# Side-chain variants of a minibinder against a Spirochaetota transporter

Target, a Spirochaetota transporter or possibly one domain of it: MNNPLHGITLENLLIRLVDYYGWDGLFERLQLQCFYNDPSIKSSLKFLRKNLWARTKLENIYLDLEYYLNEESRR

Starting minibinder, 87 residues: SPVADLRNQIAILISNIKTGYGYVPKAKRKVAEAEAIAGGDGSDDEQAQLEYSKRRLRNAKLVIRKNKEWLVEAKQELAEAIVAANQ

This is the structural model for those sequences.
Amino acid sequence: MNNPLHGITLENLLIRLVDYYGWDGLFERLQLQCFYNDPSIKSSLKFLRKNLWARTKLENIYLDLEYYLNEESRR
Amino acid sequence: SPVADLRNQIAILISNIKTGYGYVPKAKRKVAEAEAIAGGDGSDDEQAQLEYSKRRLRNAKLVIRKNKEWLVEAKQELAEAIVAANQ
């Protein structure tokens, strides 16, 4: 299986992005309404689970971050 | 189905844009309130609150702009999906 998101739940993916970027930094990268007004893990997961198009955009941000962090660790 | 998923995406984007238009006048009022408090010589905390309010206004407008961009893209994808479904 070559799924790069293998073994990570949507919830953990979101938590990692929020931990790394903060809600403001995450909004700068993906301008979802749930990241703008009173953002929370719970409300954001509710939206993302219903909206595959938004989830896909978030997953791409996570993959870009993972590649960036892996490149930094190899320096 | 791709058509059904795109129609749902479009409905959500339209709803988000409508909600976003409600945020802009609220954010404008917060900026005006913060400007009145800070003036040109407000404390560091008052100036920080003004800058925060300005960022909130900018971001409220950005949500609308981004959702409109996504809406244009989703409408184009829907048109293509309908054509493909009729092949």

The site combined the target's aromatic Phe27, Tyr36, Phe47 and Trp53 with its loop residues Leu30, Gln31, Leu32 and Asn37, its polar Gln33 and its acidic Asp24 and Glu28. The binder faced this surface with helices 1 and 2. Below, target residues are marked as such, and all others belong to the binder.

All structures and outcomes came from computed predictions of the interface, not from measurements. Each trial was built on, and compared with, the best design so far, called the template.

## Trial 1: Lys66→Val

Lys66, on helix 2, lay against target Gln31. With valine there, the design ranked better and became the template. Val66 kept that contact, Asn67 gained a hydrogen bond to the backbone of target Gln31, and Arg55 moved its salt bridge from target Asp24 to Glu28. A compact side chain may have let the helix settle more closely against the loop.

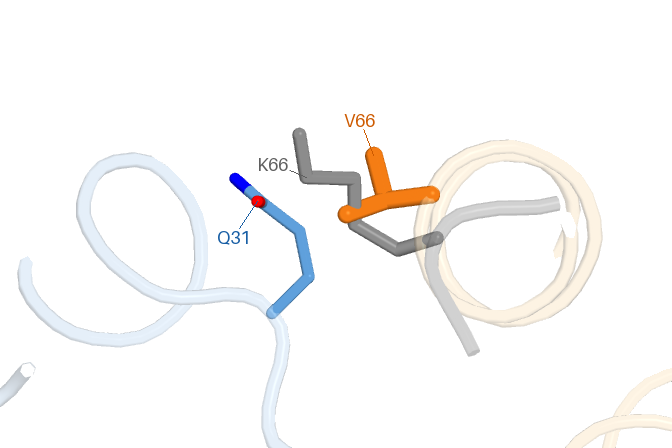
Lys66→Val beside target Gln31, with the old side chain in gray, the new one in orange and the target in blue. Throughout, dashed lines are the polar contacts of just the one model drawn; the text follows the consensus of the predictions, so the two can differ.

## Trial 2: Ala60→Val and Val66→Ala

On helix 2, Ala60 grazed target Tyr36 and Val66 rested on target Gln31. Predicted affinity decreased sharply. Val60 pressed against target Tyr36, Ala66 hardly reached target Gln31, and helix 1 lost packing against target Phe47, Gln33 and Asn37. Added bulk at 60 may have shifted the binder, but the smaller residue at 66 could also be responsible.

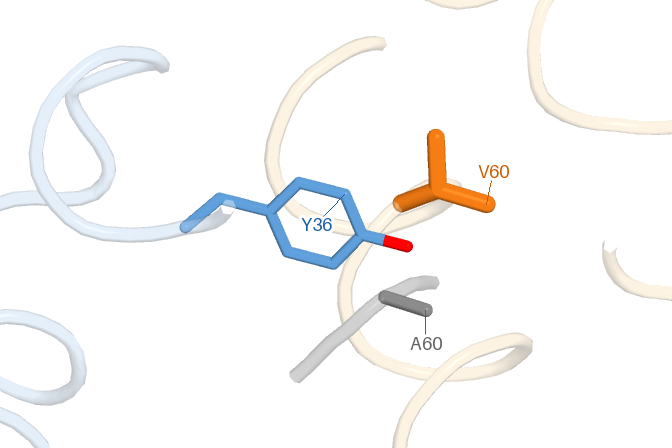
Ala60→Val beside target Tyr36.

## Trial 3: Tyr23→Val and Arg56→Val

Tyr23, on helix 1, covered target Gln33, Tyr36 and Asn37, hydrogen-bonding to the first. Arg56, on helix 2, formed a salt bridge with target Asp24 and met target Tyr36 through packing and backbone hydrogen bonds. The double mutant was a far poorer predicted binder. Neither valine kept a stable contact, probably because both were too short, though their shares of the loss could not be separated.

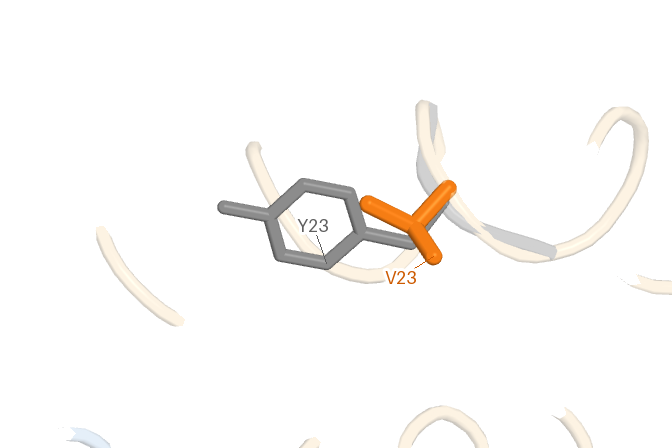
Tyr23→Val, with the old binder superimposed on the new pose.

## Trial 4: Trp70→Val

Trp70, on helix 2, nestled among target Leu30, Gln31, Leu32, Trp53 and Lys57. Computed binding went down steeply, and the binder could no longer be placed reliably on the target. The broad indole ring likely anchored the complex by spanning a largely nonpolar patch that valine could not fill.

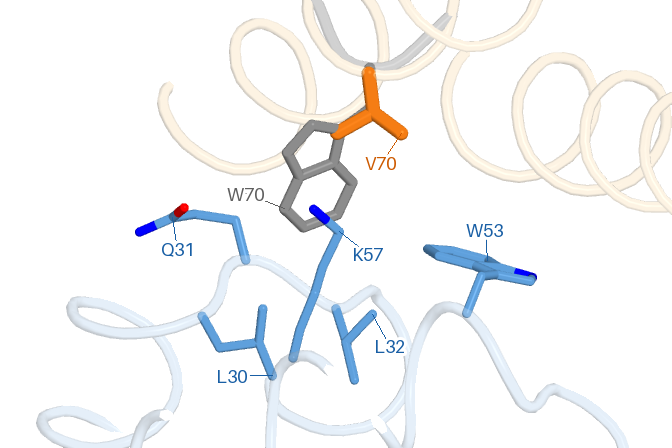
Trp70→Val, overlaid on the earlier design's pose, with target Leu30, Gln31, Leu32, Trp53 and Lys57.

## Trial 5: Thr19→Asn and Val63→Leu

Thr19, on helix 1, touched target Gln33, while Val63, on helix 2, sat against target Phe27 and Tyr36. The pair was predicted to be beneficial, and both mutations entered the template. Leu63 contacted target Phe27 and Gln33, Asn19 only brushed the latter, and Asn8 gained a hydrogen bond to target Asn51. Leucine's longer reach may have filled the interface better, although this trial did not isolate it.

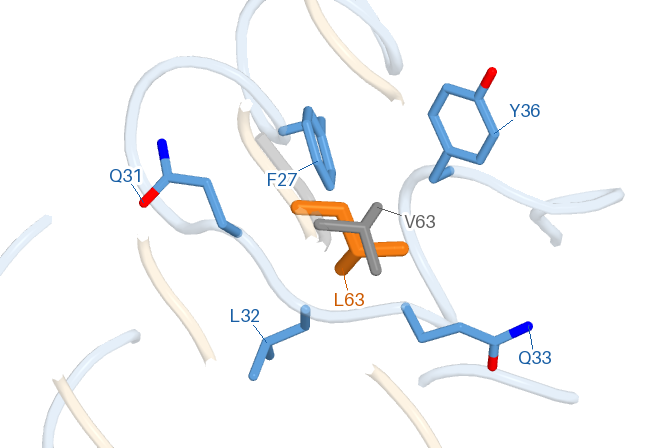
Val63→Leu among target Phe27, Gln31, Leu32, Gln33 and Tyr36.

## Trial 6: Leu62→Lys

Leu62, on helix 2, leaned on target Phe27 and Gln31. The variant ranked about the same, so the template was kept. Lys62 still touched target Gln31 and hydrogen-bonded to the backbone of target Glu28, which perhaps offset the lost contact with the aromatic ring.

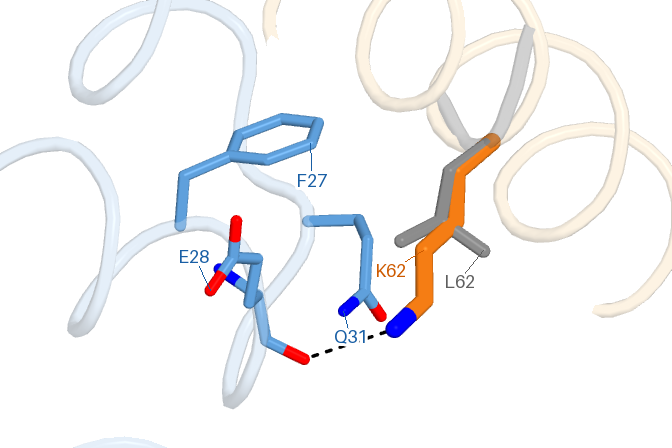
Leu62→Lys with target Phe27, Glu28 and Gln31.

## Trial 7: Tyr23→Phe

In the template, Tyr23 hydrogen-bonded to target Gln33 and Asn37 and lay against both, as well as target Tyr36. Removing its hydroxyl was predicted to be neutral. Phe23 retained the packing without the hydrogen bonds, suggesting that the ring supplied most of this position's value.

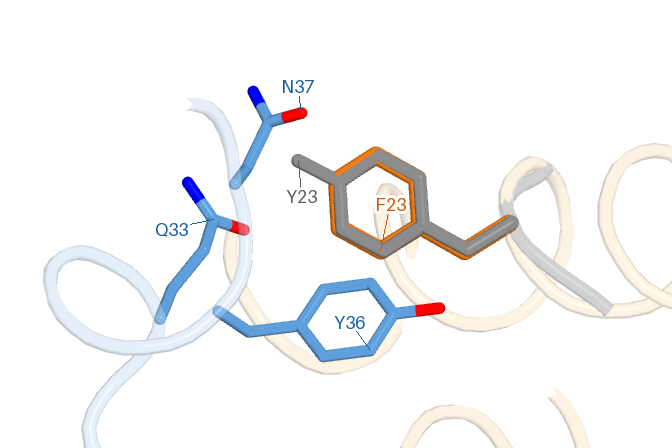
Tyr23→Phe with target Gln33, Tyr36 and Asn37.

## Trial 8: Gln9→Arg

Gln9, on helix 1, rested against target Trp53. Predicted affinity hardly changed. Arg9 touched the same ring, although Asn8 lost its hydrogen bond to target Asn51. Either side chain can plausibly lay its methylene groups along an indole.

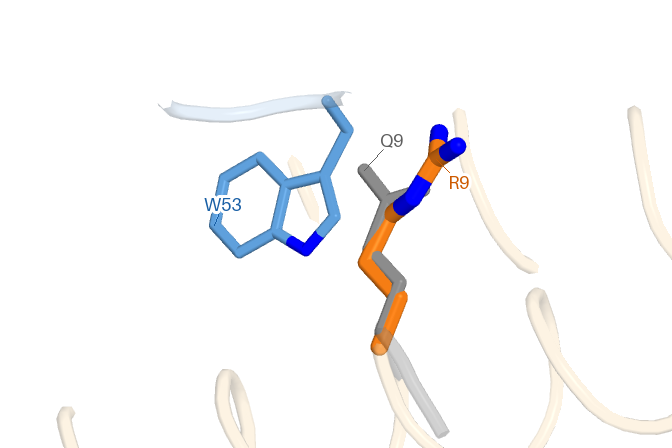
Gln9→Arg beside target Trp53.

## Trial 9: Asn19→Thr and Tyr52→Lys

Asn19 made only a glancing contact with target Gln33, as did Tyr52, on helix 2, with target Asp24. Computed binding stayed level. Thr19 remained marginal, Lys52 found no lasting partner, and Arg55 replaced Arg56 in the salt bridge to target Asp24. Since threonine returned at no evident cost, Leu63 seemed the likelier source of the gain in trial 5.

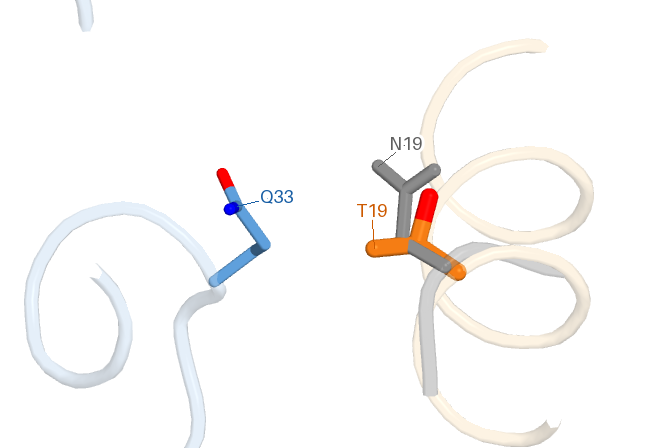
Asn19→Thr beside target Gln33.

## Trial 10: Asn16→Ser and Arg55→Tyr

Asn16, on helix 1, contacted target Gln33. Arg55, on helix 2, touched target Asp24 and formed a salt bridge with target Glu28. Together the mutations were predicted to be neutral. Ser16, Tyr55 and Tyr52 hydrogen-bonded to target Gln33, Glu28 and Asp24, respectively, while Arg56 and Asn59 lost their links to the acidic pair. One polar network apparently substituted for another.

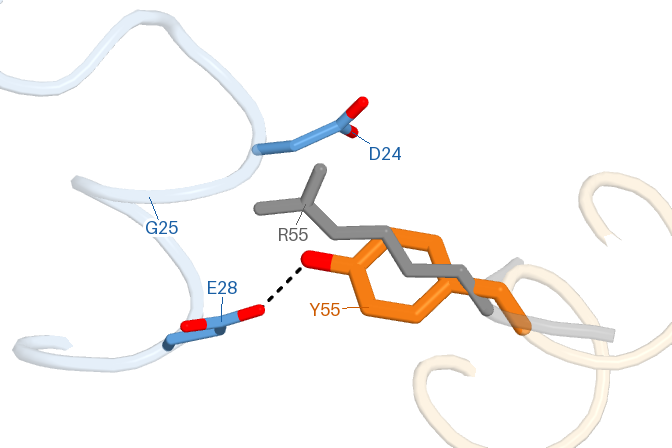
Arg55→Tyr with target Asp24, Gly25 and Glu28.

## Trial 11: Gln9→Phe and Ala60→Phe

Gln9 lay on target Trp53, and Ala60 just reached target Tyr36. This variant ranked far worse. No dependable arrangement of the complex emerged, so its contacts could not be read. As in trial 2, a larger residue at 60 accompanied a large loss, which suggests crowding, but Phe9 could have contributed.

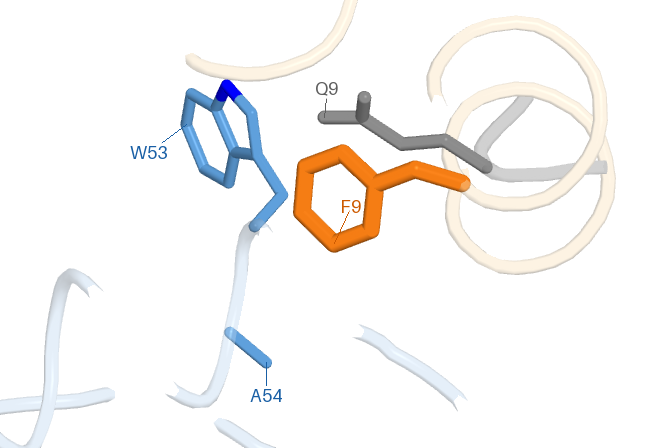
Gln9→Phe with target Trp53 and Ala54.

## Trial 12: Leu62→Ile

Leu62 bordered target Phe27 and Gln31. Its isomer gave a comparable predicted binder. Ile62 touched only target Gln31. Taken with the lysine variant, this implied that position 62 did not need to reach target Phe27.

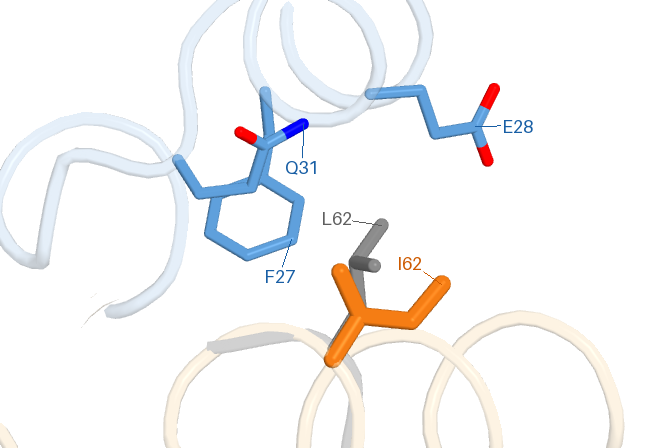
Leu62→Ile with target Phe27, Glu28 and Gln31.

## Trial 13: Asn67→Tyr

Asn67, on helix 2, hydrogen-bonded to the backbone of target Gln31. The mutation was predicted to be deleterious. Tyr67 bonded to the backbones of target Gln31 and Gln33 and packed against target Gln31 and Leu32. Elsewhere, however, Asn8, Tyr23 and Arg56 lost polar links to target Asn51, Asn37 and Asp24, respectively. Each link was also lost in a neutral trial, so the cost may have come from their combined loss or from accommodating the ring.

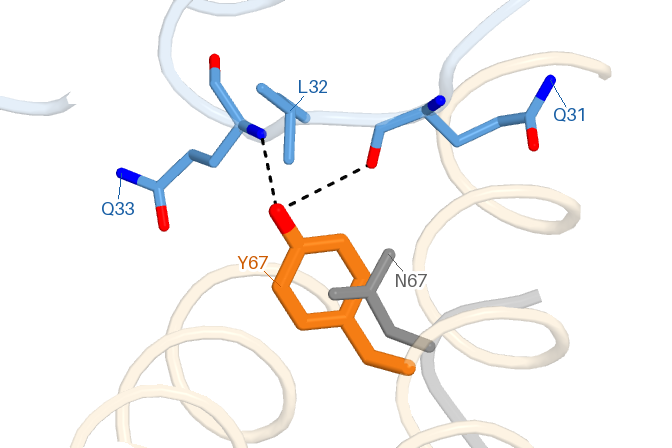
Asn67→Tyr with target Gln31, Leu32 and Gln33.

## Trial 14: Asn19→Ser and Tyr23→Trp

Asn19 skimmed target Gln33, while Tyr23 spanned target Gln33, Tyr36 and Asn37. The ranking was essentially unchanged. Trp23 covered the same residues without hydrogen bonds, Ser19 made no consistent contact, and Leu63 lost touch with target Gln33. An aromatic face again appeared sufficient at 23.

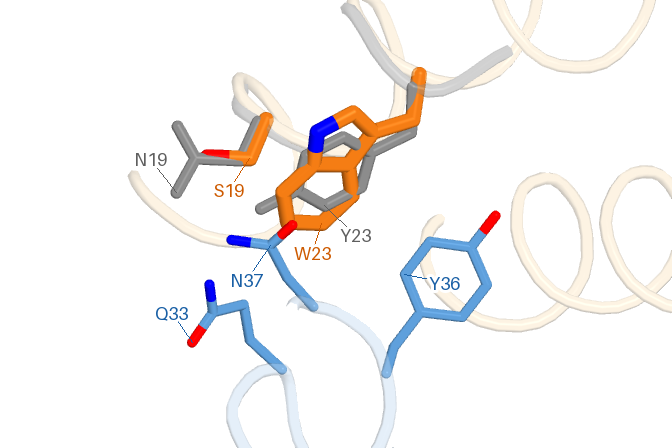
Tyr23→Trp and Asn19→Ser with target Gln33, Tyr36 and Asn37.

## Trial 15: Asn16→Thr and Arg55→Asn

Asn16 sat against target Gln33, and Arg55 engaged target Asp24 and Glu28. Predicted affinity held steady. Thr16 hydrogen-bonded to target Gln33, whereas Asn55 scarcely reached the acidic pair, and Arg56 and Asn59 lost their hold on it. Those charged contacts may have been worth little, or the new bond may have compensated.

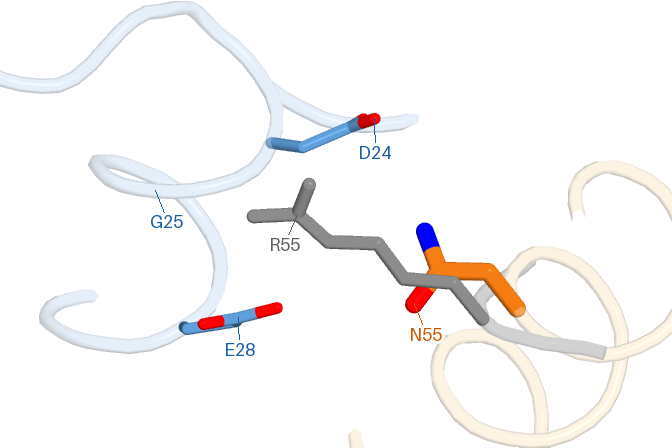
Arg55→Asn with target Asp24, Gly25 and Glu28.

## Trial 16: Arg55→Asn and Leu63→Val

Arg55 met target Asp24 and Glu28, while Leu63 bridged target Phe27 and Gln33. Computed binding went down. Asn55 again made only faint contact, Val63 lay on target Phe27 and Tyr36, and polar links to target Asp24, Glu28 and Asn37 disappeared. Because Asn55 was tolerated in trial 15, shortening residue 63 was the likelier cause, though neither mutation was tested alone.

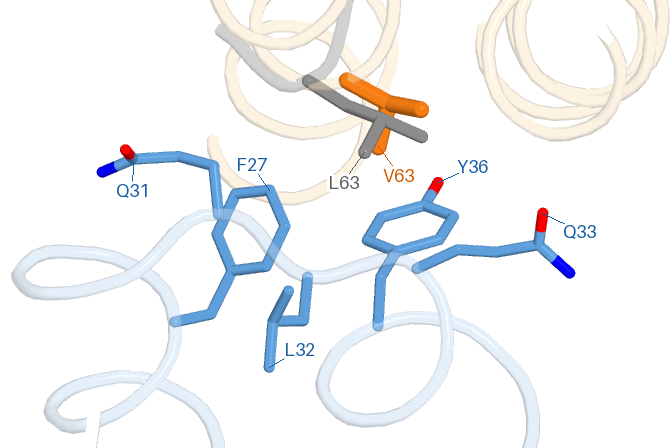
Leu63→Val among target Phe27, Gln31, Leu32, Gln33 and Tyr36.

## Trial 17: Arg56→Tyr and Asn59→Trp

Arg56 linked target Asp24 and Tyr36. Asn59, also on helix 2, touched target Phe27, Glu28 and Tyr36, hydrogen-bonding to the glutamate. The result was a poorer predicted binder. Tyr56 preserved the interactions with target Tyr36 but not the salt bridge, and Trp59 extended its packing to target Asp24 without the hydrogen bond. Arg55 switched its salt bridge from target Glu28 to Asp24, and Tyr23 lost its bond to target Asn37. Two bulky rings may have suited this acidic area poorly, but the contacts did not single out either.

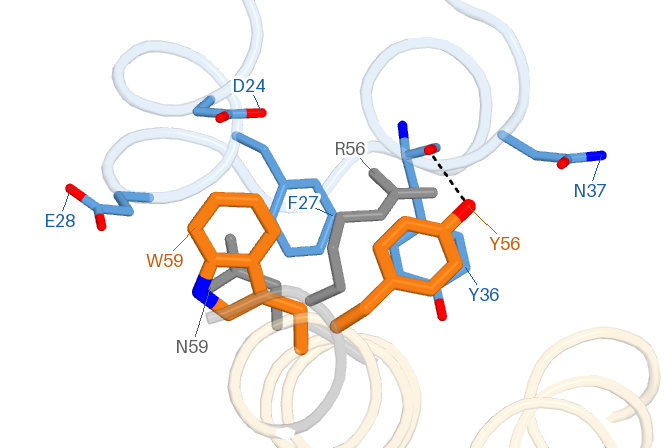
Asn59→Trp and Arg56→Tyr with target Asp24, Phe27, Glu28, Tyr36 and Asn37.

## The final design

The best design came from trial 5 and carried Lys66→Val, Thr19→Asn and Val63→Leu. It ranked far better than the start, and its interface was predicted with confidence.

Final sequence: SPVADLRNQIAILISNIKNGYGYVPKAKRKVAEAEAIAGGDGSDDEQAQLEYSKRRLRNAKLLIRVNKEWLVEAKQELAEAIVAANQ

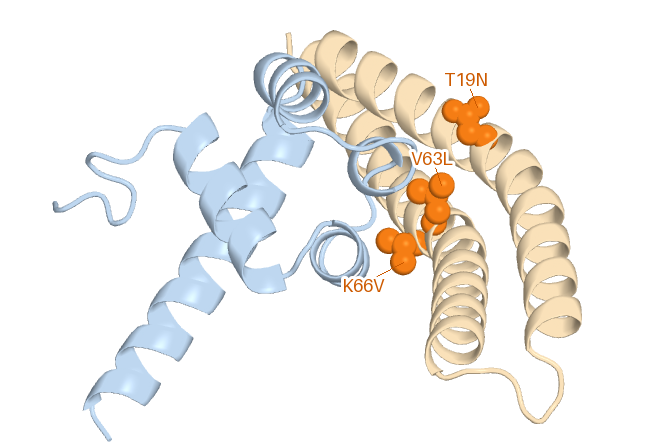
The final complex, with the target in pale blue, the binder in pale orange and side chains that differ from the start as orange spheres.

## What this target wants from a binder

The predictions favored tryptophan at 70, set between the target's loop and its Trp53, and an aromatic ring at 23 over target Gln33, Tyr36 and Asn37, where tyrosine, phenylalanine and tryptophan all served. They preferred valine to lysine at 66, beside target Gln31, and probably leucine to valine at 63, against target Phe27. They also supported keeping a small hydrogen-bonding asparagine at 67 and, on evidence from paired mutations only, Arg56 and Asn59 near target Tyr36.

Positions 16, 19, 52, 55 and 62 tolerated substitution, and position 9 accepted arginine. The predictions argued against shrinking Trp70, cutting back 23 and 56 together, placing tyrosine at 67, installing rings at both 56 and 59, and probably enlarging Ala60. Extra local contacts from a bigger side chain did not by themselves make a better predicted binder.